User: The target is a CBS domain-containing protein from Bacillales.

Target sequence: MQAYEIMINQVYKVKENDTVRSVIEKFIEHGISGLPVVNDRNEIVAYISDGDIMRYIGKTKDIVVDSFYYINVIKGEEFEERVEQILDLNVMKISKNKVIKVAWNAEIEKIAGILGKKQIKKLPVERNGVLVGIISRGDVIRNIFKSIL

Starting nanobody, numbered sequentially: EVQLLESGGGLVQPGGSLRLSCAASGRYADFEMMGWFRQAPGKGREFVATIEREGGRTYYGDSVKGRFTISRDNSKNTAYLQMNSLRAEDTAVYYCAAALAILTEVDDAEDYDYWGQGTQVTVSS

Here is the predicted structure of the unmutated complex.
């Protein structure tokens, strides 16, 4: 059983020149937590997840300034400002450019091995350099175990 | 059990040639990436070359581009590194490395899942 037989063919994606707004819209509309970033040839150049968004908006930039008699806190950007600002950022500003992926004809046993060893949730599938699908841990579980339960 | 069996190292004069081989066996022997890193005495591990299983795309470190050629025979799960115009600075232990997945950053040793024991290449006059 190979990757193309178990993958989701309709992959939600954004382009490298898109904004994070486009990512968040897709997360909300489709109930997804991550998607690949592609170039104009539909080649994978990065991956962005809800965790990347959380790391940006949840970051505290307060600076603790110690004086001889007391500690002062210099307040950084407000949470609300970070939430507003992220929408207009280019996706590549917060996306991960290190992407682990598999070929369209990869065997399911190898796919399971990668998902287990690398501690990743989703695995993009490519054919001749082009994004053709995505596989989750759930996709692997359903295809391995459904027939033997 | 996965094994990467390396051969082809040795002593050669400057300007000479060697061909390294790396045969993969065991579970997942159809690795998506197969390639070489090298380590000279007192230096860190340096990326040499890697090749993808499908489509045969090749990638080379800047220090070897134009002199080394990587290829593979998928029917034998074997990669080959043809090393031409060898120089003294090519002297190193060459390690075959293989990755289960296709990599976007092909020169990061941490992303390669399996490693050979290494083979010595010595270039001396």
């Amino acid at each position: 059983m190979q990757a193309y037989e178990i993958m989701i063919n309709q992959v939600y994606k954004v382009k490298e020149n898109d904004t994070v707004r486009s990512v968040i819209e897709k997360f909300i509309e489709h109930g997804i937590s991550g998607l690949p970033v592609v170039n104009d040839r539909n080649e994978i150049v990065a991956y962005i997840s809800d965790g990347d968004i959380m790391r940006y908006i949840g970051k505290t930039k307060d600076i603790v300034v110690d004086s001889f008699y007391y500690i002062n806190v210099i307040k950084g950007e407000e949470f609300e400002e970070r939430v507003e600002q992220i929408l207009d950022l280019n996706v590549m500003k917060i996306s991960k450019n290190k992407v682990i992926k598999v070929a369209w004809n990869a065997e399911i046993e190898k796919i399971a091995g990668i998902l287990g060893k690398k501690q990743i949730k989703k695995l993009p599938v490519e054919r001749n350099g082009v994004l053709v699908g995505i596989i989750s841990r759930g996709d692997v579980i359903r295809n391995i175990f459904k027939s033997i339960l | 059990e996965v094994q990467l069996l390396e051969s082809g190292g040795g002593l050669v004069q400057p300007g000479g040639s060697l061909r390294l081989s790396c045969a993969a066996s065991g579970r997942y022997a159809d690795f998506e990436m197969m390639g070489w890193f090298r380590q000279a005495p007192g230096k860190g591990r340096e990326f040499v070359a890697t090749i993808e299983r499908e489509g045969g795309r090749t990638y080379y470190g800047d220090s070897v581009k134009g002199r080394f050629t990587i290829s593979r025979d998928n029917s034998k799960n074997t990669a080959y590194l043809q090393m031409n115009s060898l120089r003294a600075e090519d002297t190193a232990v060459y390690y075959c490395a293989a990755a289960l997945a296709i990599l976007t950053e092909v020169d990061d040793a941490e992303d390669y899942d399996y490693w050979g024991q290494g083979t010595q290449v010595t270039v001396s006059s």

Advisor: All structures and binding effects here come from prediction, not measurement.

User: What does D to Q at position 111, in the nanobody's CDR3, do?

Advisor: It is computed to be unfavorable. The mutation removes a negative charge, but neither version has a reliable pose, so contacts cannot explain the result.

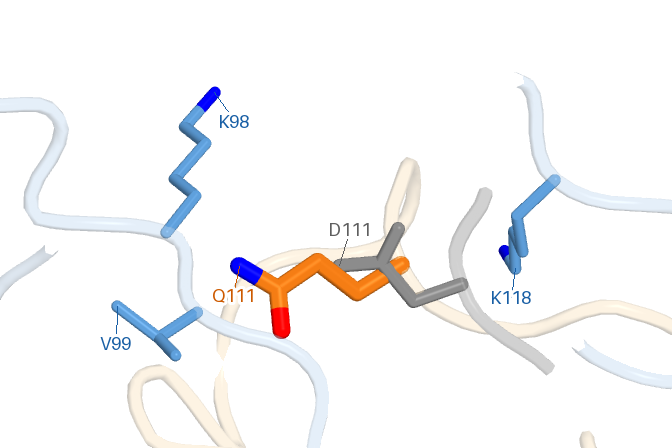
D to Q at position 111 (old side chain gray, new orange), with target K98, V99 and K118 in blue. Throughout, dashed lines are the polar contacts of just the one model drawn; a bond that most other predictions lack is treated as absent in the text.

User: And E to Y at position 105, also in CDR3?

Advisor: This too is computed to be unfavorable. An aromatic ring replaces an acid, and the nanobody's placement stays uncertain.

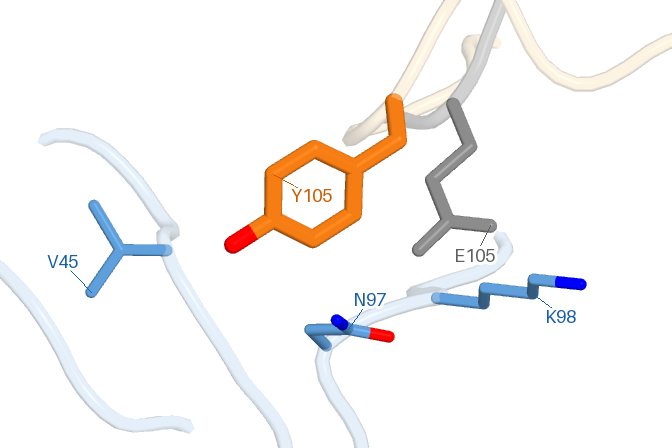
E to Y at position 105, with target V45, N97 and K98.

User: What about D to H at position 108?

Advisor: The computed effect is neutral. This CDR3 change leaves the pose unresolved, and the starting design remains the current lead.

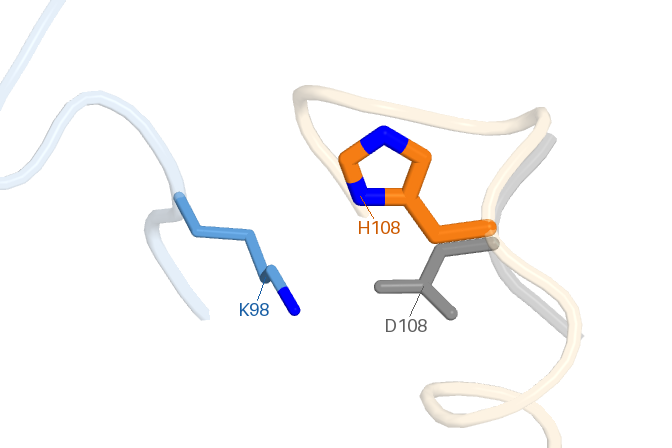
D to H at position 108, with target K98.

User: How does D to N at position 113 fare?

Advisor: It is computed to be unfavorable. The amide keeps this CDR3 residue's shape without its charge, but there are no dependable contacts to compare.

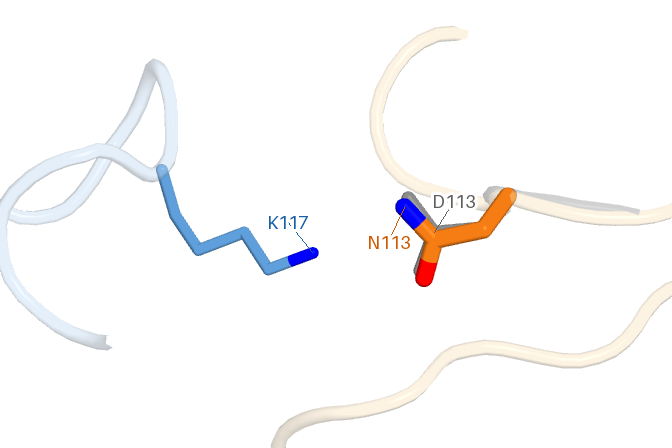
D to N at position 113, with target K117 and the old binder laid onto the new pose.

User: And A to L at position 101?

Advisor: The larger CDR3 side chain is computed to be unfavorable. With the placement still unsettled, the cause is unclear.

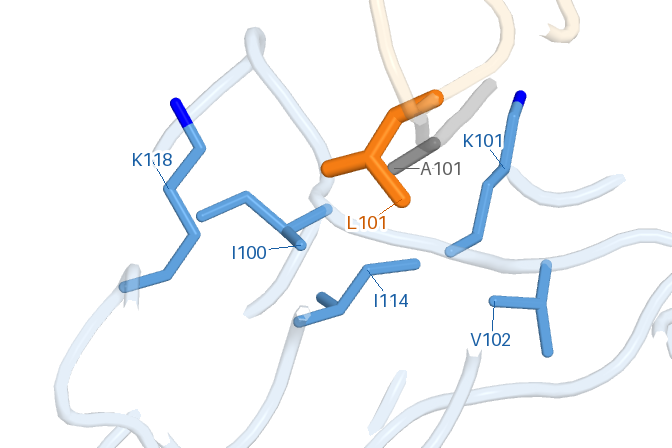
A to L at position 101, with target I100, K101, V102, I114 and K118.

User: What about E to D at position 110?

Advisor: Shortening this CDR3 acid is computed to be neutral. The charge is preserved, and no convincing pose emerges.

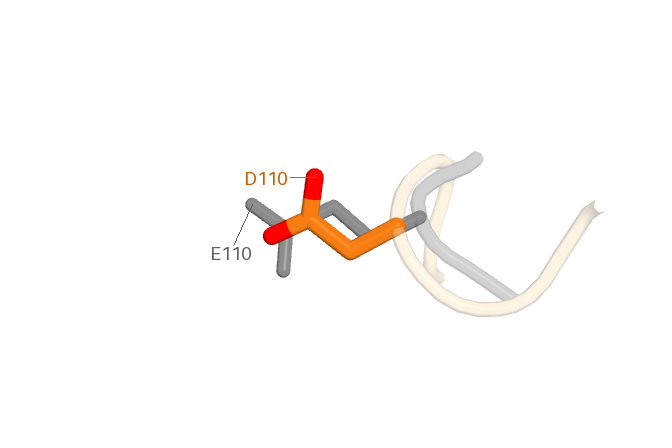
E to D at position 110, with no target residue close enough to draw.

User: What does G to T at position 55, in CDR2, do?

Advisor: It is computed to be strongly favorable and becomes the current lead. The nanobody now has a credible pose, with T55 resting against N128 in a target loop. Threonine adds contact surface and is less flexible than glycine, so it may also steady CDR2.

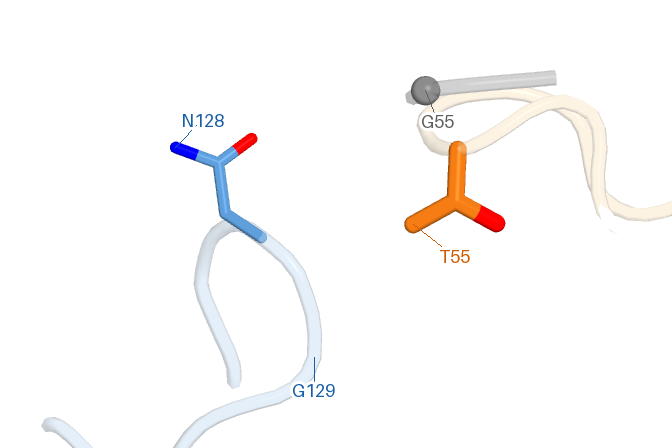
G to T at position 55, with target N128 and G129.

User: And next door, E to Y at position 54?

Advisor: That is computed to be unfavorable. The glutamate hydrogen-bonds to target W104 and the backbone of N128. Tyrosine instead lies against A103, W104 and N105 and hydrogen-bonds to N105, while binder R53 loses its own bond to N105. The added packing apparently cannot replace the original hydrogen bonds.

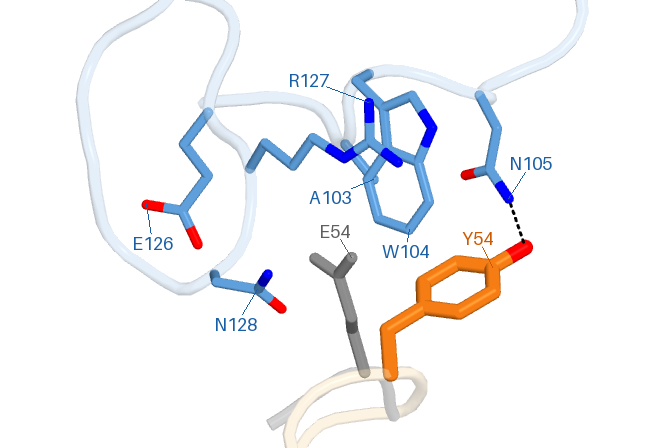
E to Y at position 54, with target A103, W104, N105 and N128.

User: How about L to R at position 100, in CDR3?

Advisor: The mutation is computed to be strongly unfavorable. Leucine nestles against K110 and I114 on a target helix, and with arginine the reliable pose disappears. A positive charge probably suits neither the hydrophobic isoleucine nor the lysine.

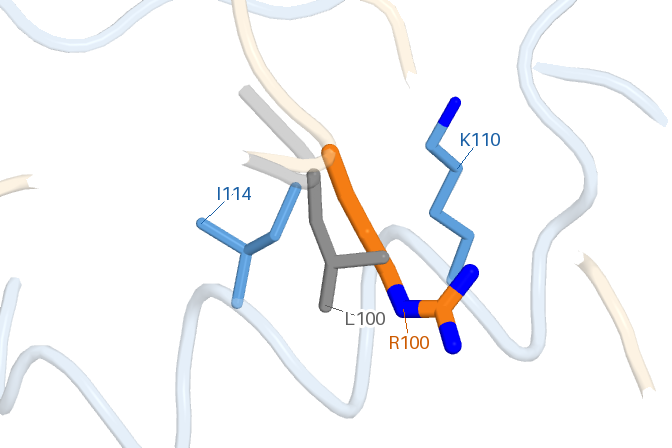
L to R at position 100, with target K110 and I114 and the variant laid onto the earlier pose.

User: And D to E at position 30, in CDR1?

Advisor: It is computed to be neutral, so D30 stays. Aspartate only grazes target K110, while glutamate hydrogen-bonds to it through the binder's backbone, with no evident benefit.

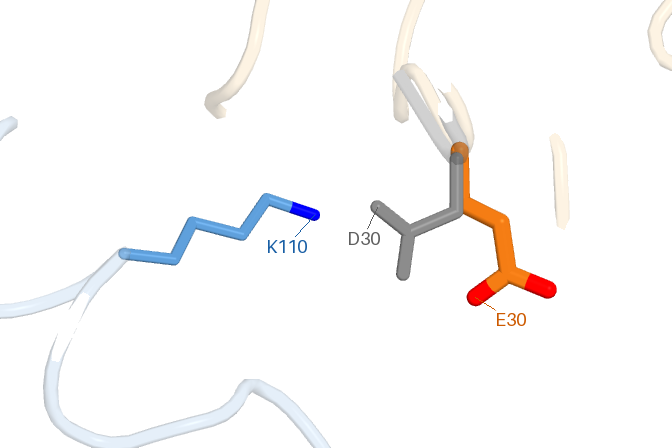
D to E at position 30, with target K110.

User: What happens with I to Y at position 102?

Advisor: The computed effect is strongly unfavorable. This CDR3 isoleucine makes a backbone-to-backbone hydrogen bond with target K101 and fits against K101, A103 and E126. Tyrosine leaves the pose uncertain, perhaps because its ring is too large for the site.

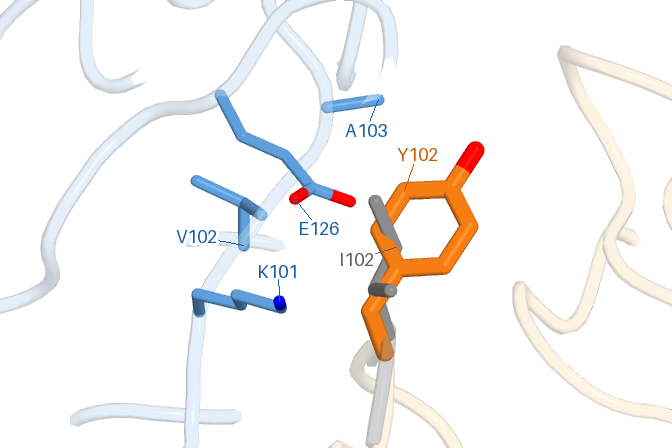
I to Y at position 102, with target K101, V102, A103 and E126.

User: Back at CDR1, what about D to Y at position 30?

Advisor: It is computed to be highly unfavorable. Where aspartate skims target K110, tyrosine bonds to it through the backbone and adds hydrogen bonds to N105. Binder I102 also gains contact with target V102, but binder Y28 loses its hydrogen bond to E109. Since glutamate is tolerated, a negative charge near K110 may matter more than the new bonds.

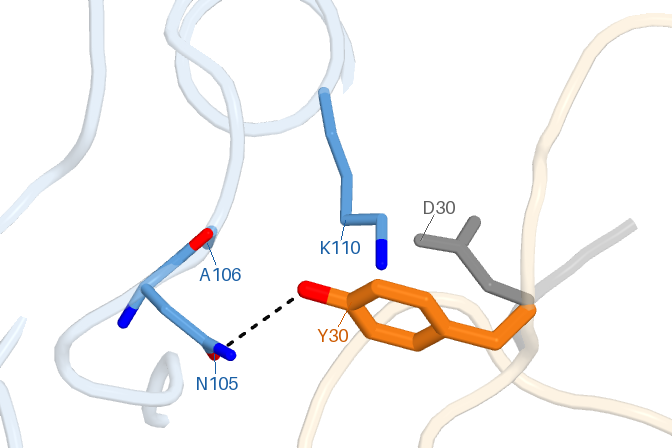
D to Y at position 30, with target N105, A106 and K110.

User: And E to V at position 105?

Advisor: This is computed to be favorable and joins T55 in the current lead. Glutamate leans on target K98, while valine touches both N97 and K98, although binder D111 loses a backbone hydrogen bond to K118. A compact, branched side chain may fit this loop better. Removing the acid may not be enough, given tyrosine's result in the starting design.

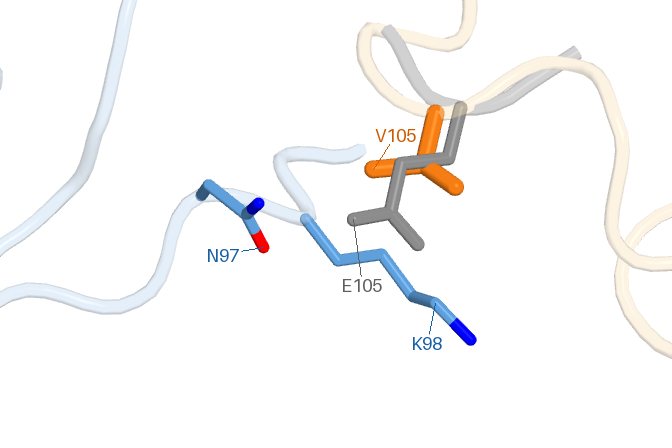
E to V at position 105, with target N97 and K98.

User: What does D to G at position 113 do?

Advisor: It is computed to be strongly unfavorable. Aspartate forms a salt bridge with K118 on the target helix, whereas glycine makes no lasting contact. Together with the earlier asparagine trial, this suggests the charge matters.

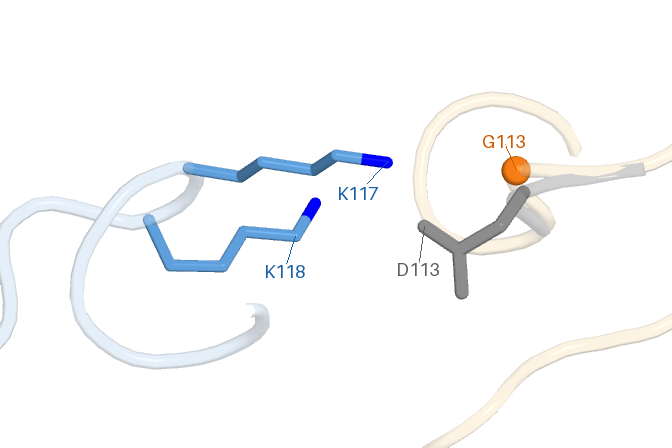
D to G at position 113, with target K117 and K118.

User: How about E to K at position 110?

Advisor: The charge reversal is computed to be neutral and is not kept. Both residues merely brush target K118, though binder D111 regains its backbone bond there. Aspartate is also neutral, so this position seems peripheral.

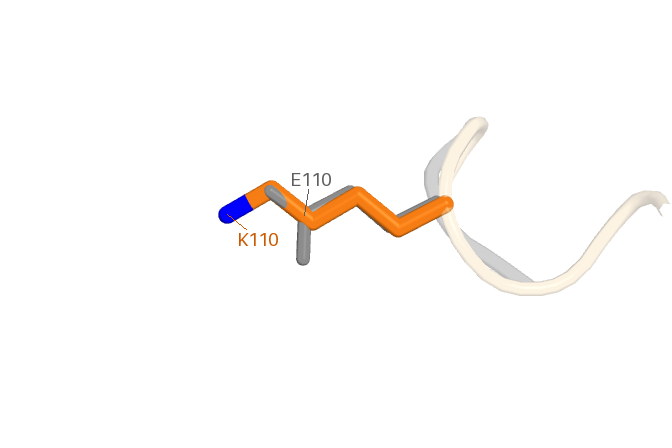
E to K at position 110, with no target residue close enough to draw.

User: And R to L at position 53, in CDR2?

Advisor: That mutation is computed to be highly unfavorable. Arginine lightly touches target A103 and N105, and leucine holds no contact. Binder D30 gains a salt bridge to K110, but Y28 loses its hold on target E109, and binder E54 its hydrogen bond to W104. The arginine may help position its neighbors.

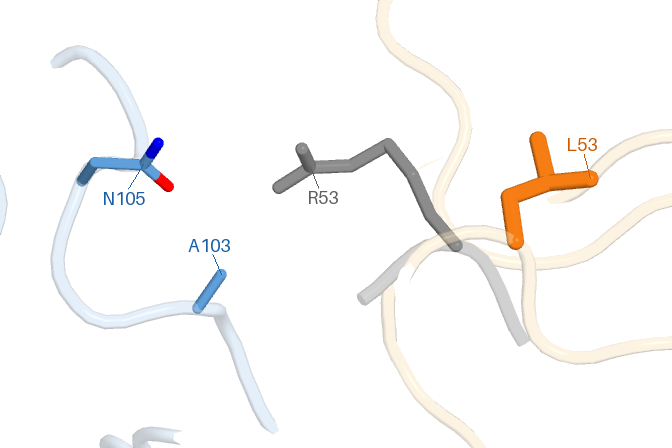
R to L at position 53, with target A103 and N105.

User: What about R to N at position 57?

Advisor: It is computed to be unfavorable. This CDR2 arginine just reaches target E43, while asparagine has no stable partner. Elsewhere, binder R27 meets E109, D30 pairs with K110 and R53 nears that like-charged lysine. Binder Y28 loses its bond to E109, and L100 its bond and packing with K110. Weaker attraction to E43 may let the nanobody shift.

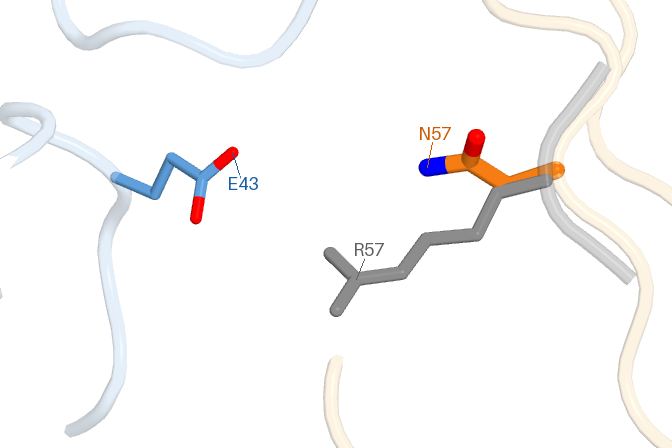
R to N at position 57, with target E43.

User: And Y to G at position 28, in CDR1?

Advisor: It is computed to be favorable and becomes the current lead. Tyrosine hydrogen-bonds to target E109 and lies against E109 and K110, while glycine has no persistent contact. Binder D30 gains a salt bridge with K110, though R53 also approaches that positive charge. Both shifts appear in unfavorable trials too, so contacts don't fully explain the gain. Glycine may let the loop settle more comfortably.

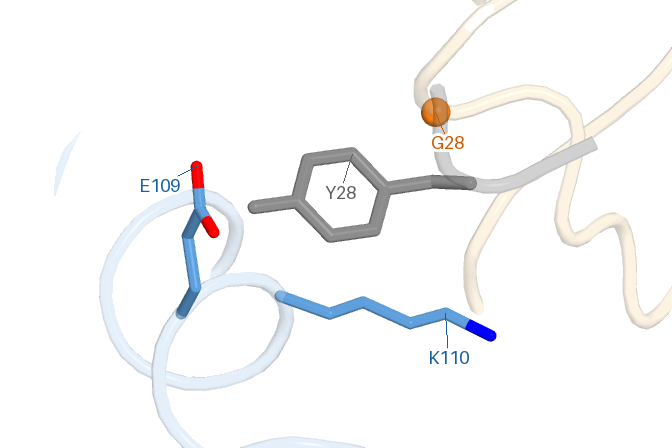
Y to G at position 28, with target E109 and K110.

User: Which design is best overall?

Advisor: The best carries G to T at position 55, E to V at position 105 and Y to G at position 28. It is computed to be far more favorable than the start, with a confidently predicted interface.

Final sequence: EVQLLESGGGLVQPGGSLRLSCAASGRGADFEMMGWFRQAPGKGREFVATIERETGRTYYGDSVKGRFTISRDNSKNTAYLQMNSLRAEDTAVYYCAAALAILTVVDDAEDYDYWGQGTQVTVSS

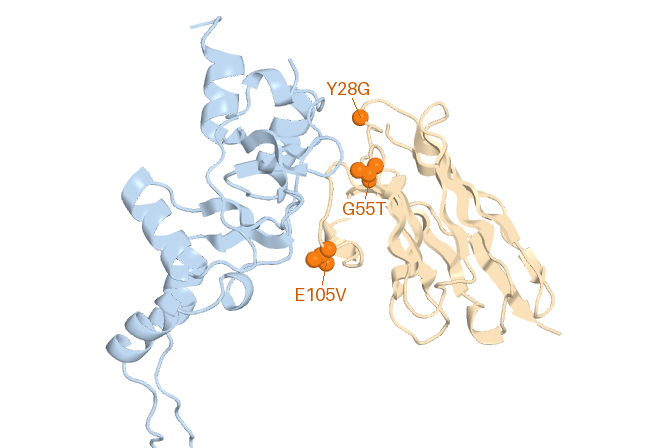
The final complex, with the target pale blue, the binder pale orange and the changed side chains as orange spheres.

User: What does this target want from a binder?

Advisor: The predictions favor acids facing its lysines. Binder D30 and E32 pair with target K110, D108 and D111 with K98, and D113 with K117 and K118. Conversely, binder R27 and R57 pair with target E109 and E43.

In CDR3, they favor aliphatic side chains: L100 against target K110 and I114, I102 against K101 through A103 and E126, and V105 against N97 and K98. Binder I102 and T104 also hydrogen-bond to the target's backbone. In CDR2, they favor T55 against target N128, E54 bonding to W104 and N128, and a retained R53. Glycine is preferred to tyrosine at binder position 28.

The changes to avoid, by these predictions, are tyrosine at binder positions 30, 54 and 102, arginine at 100, and loss of the charge at 53, 57 or 113.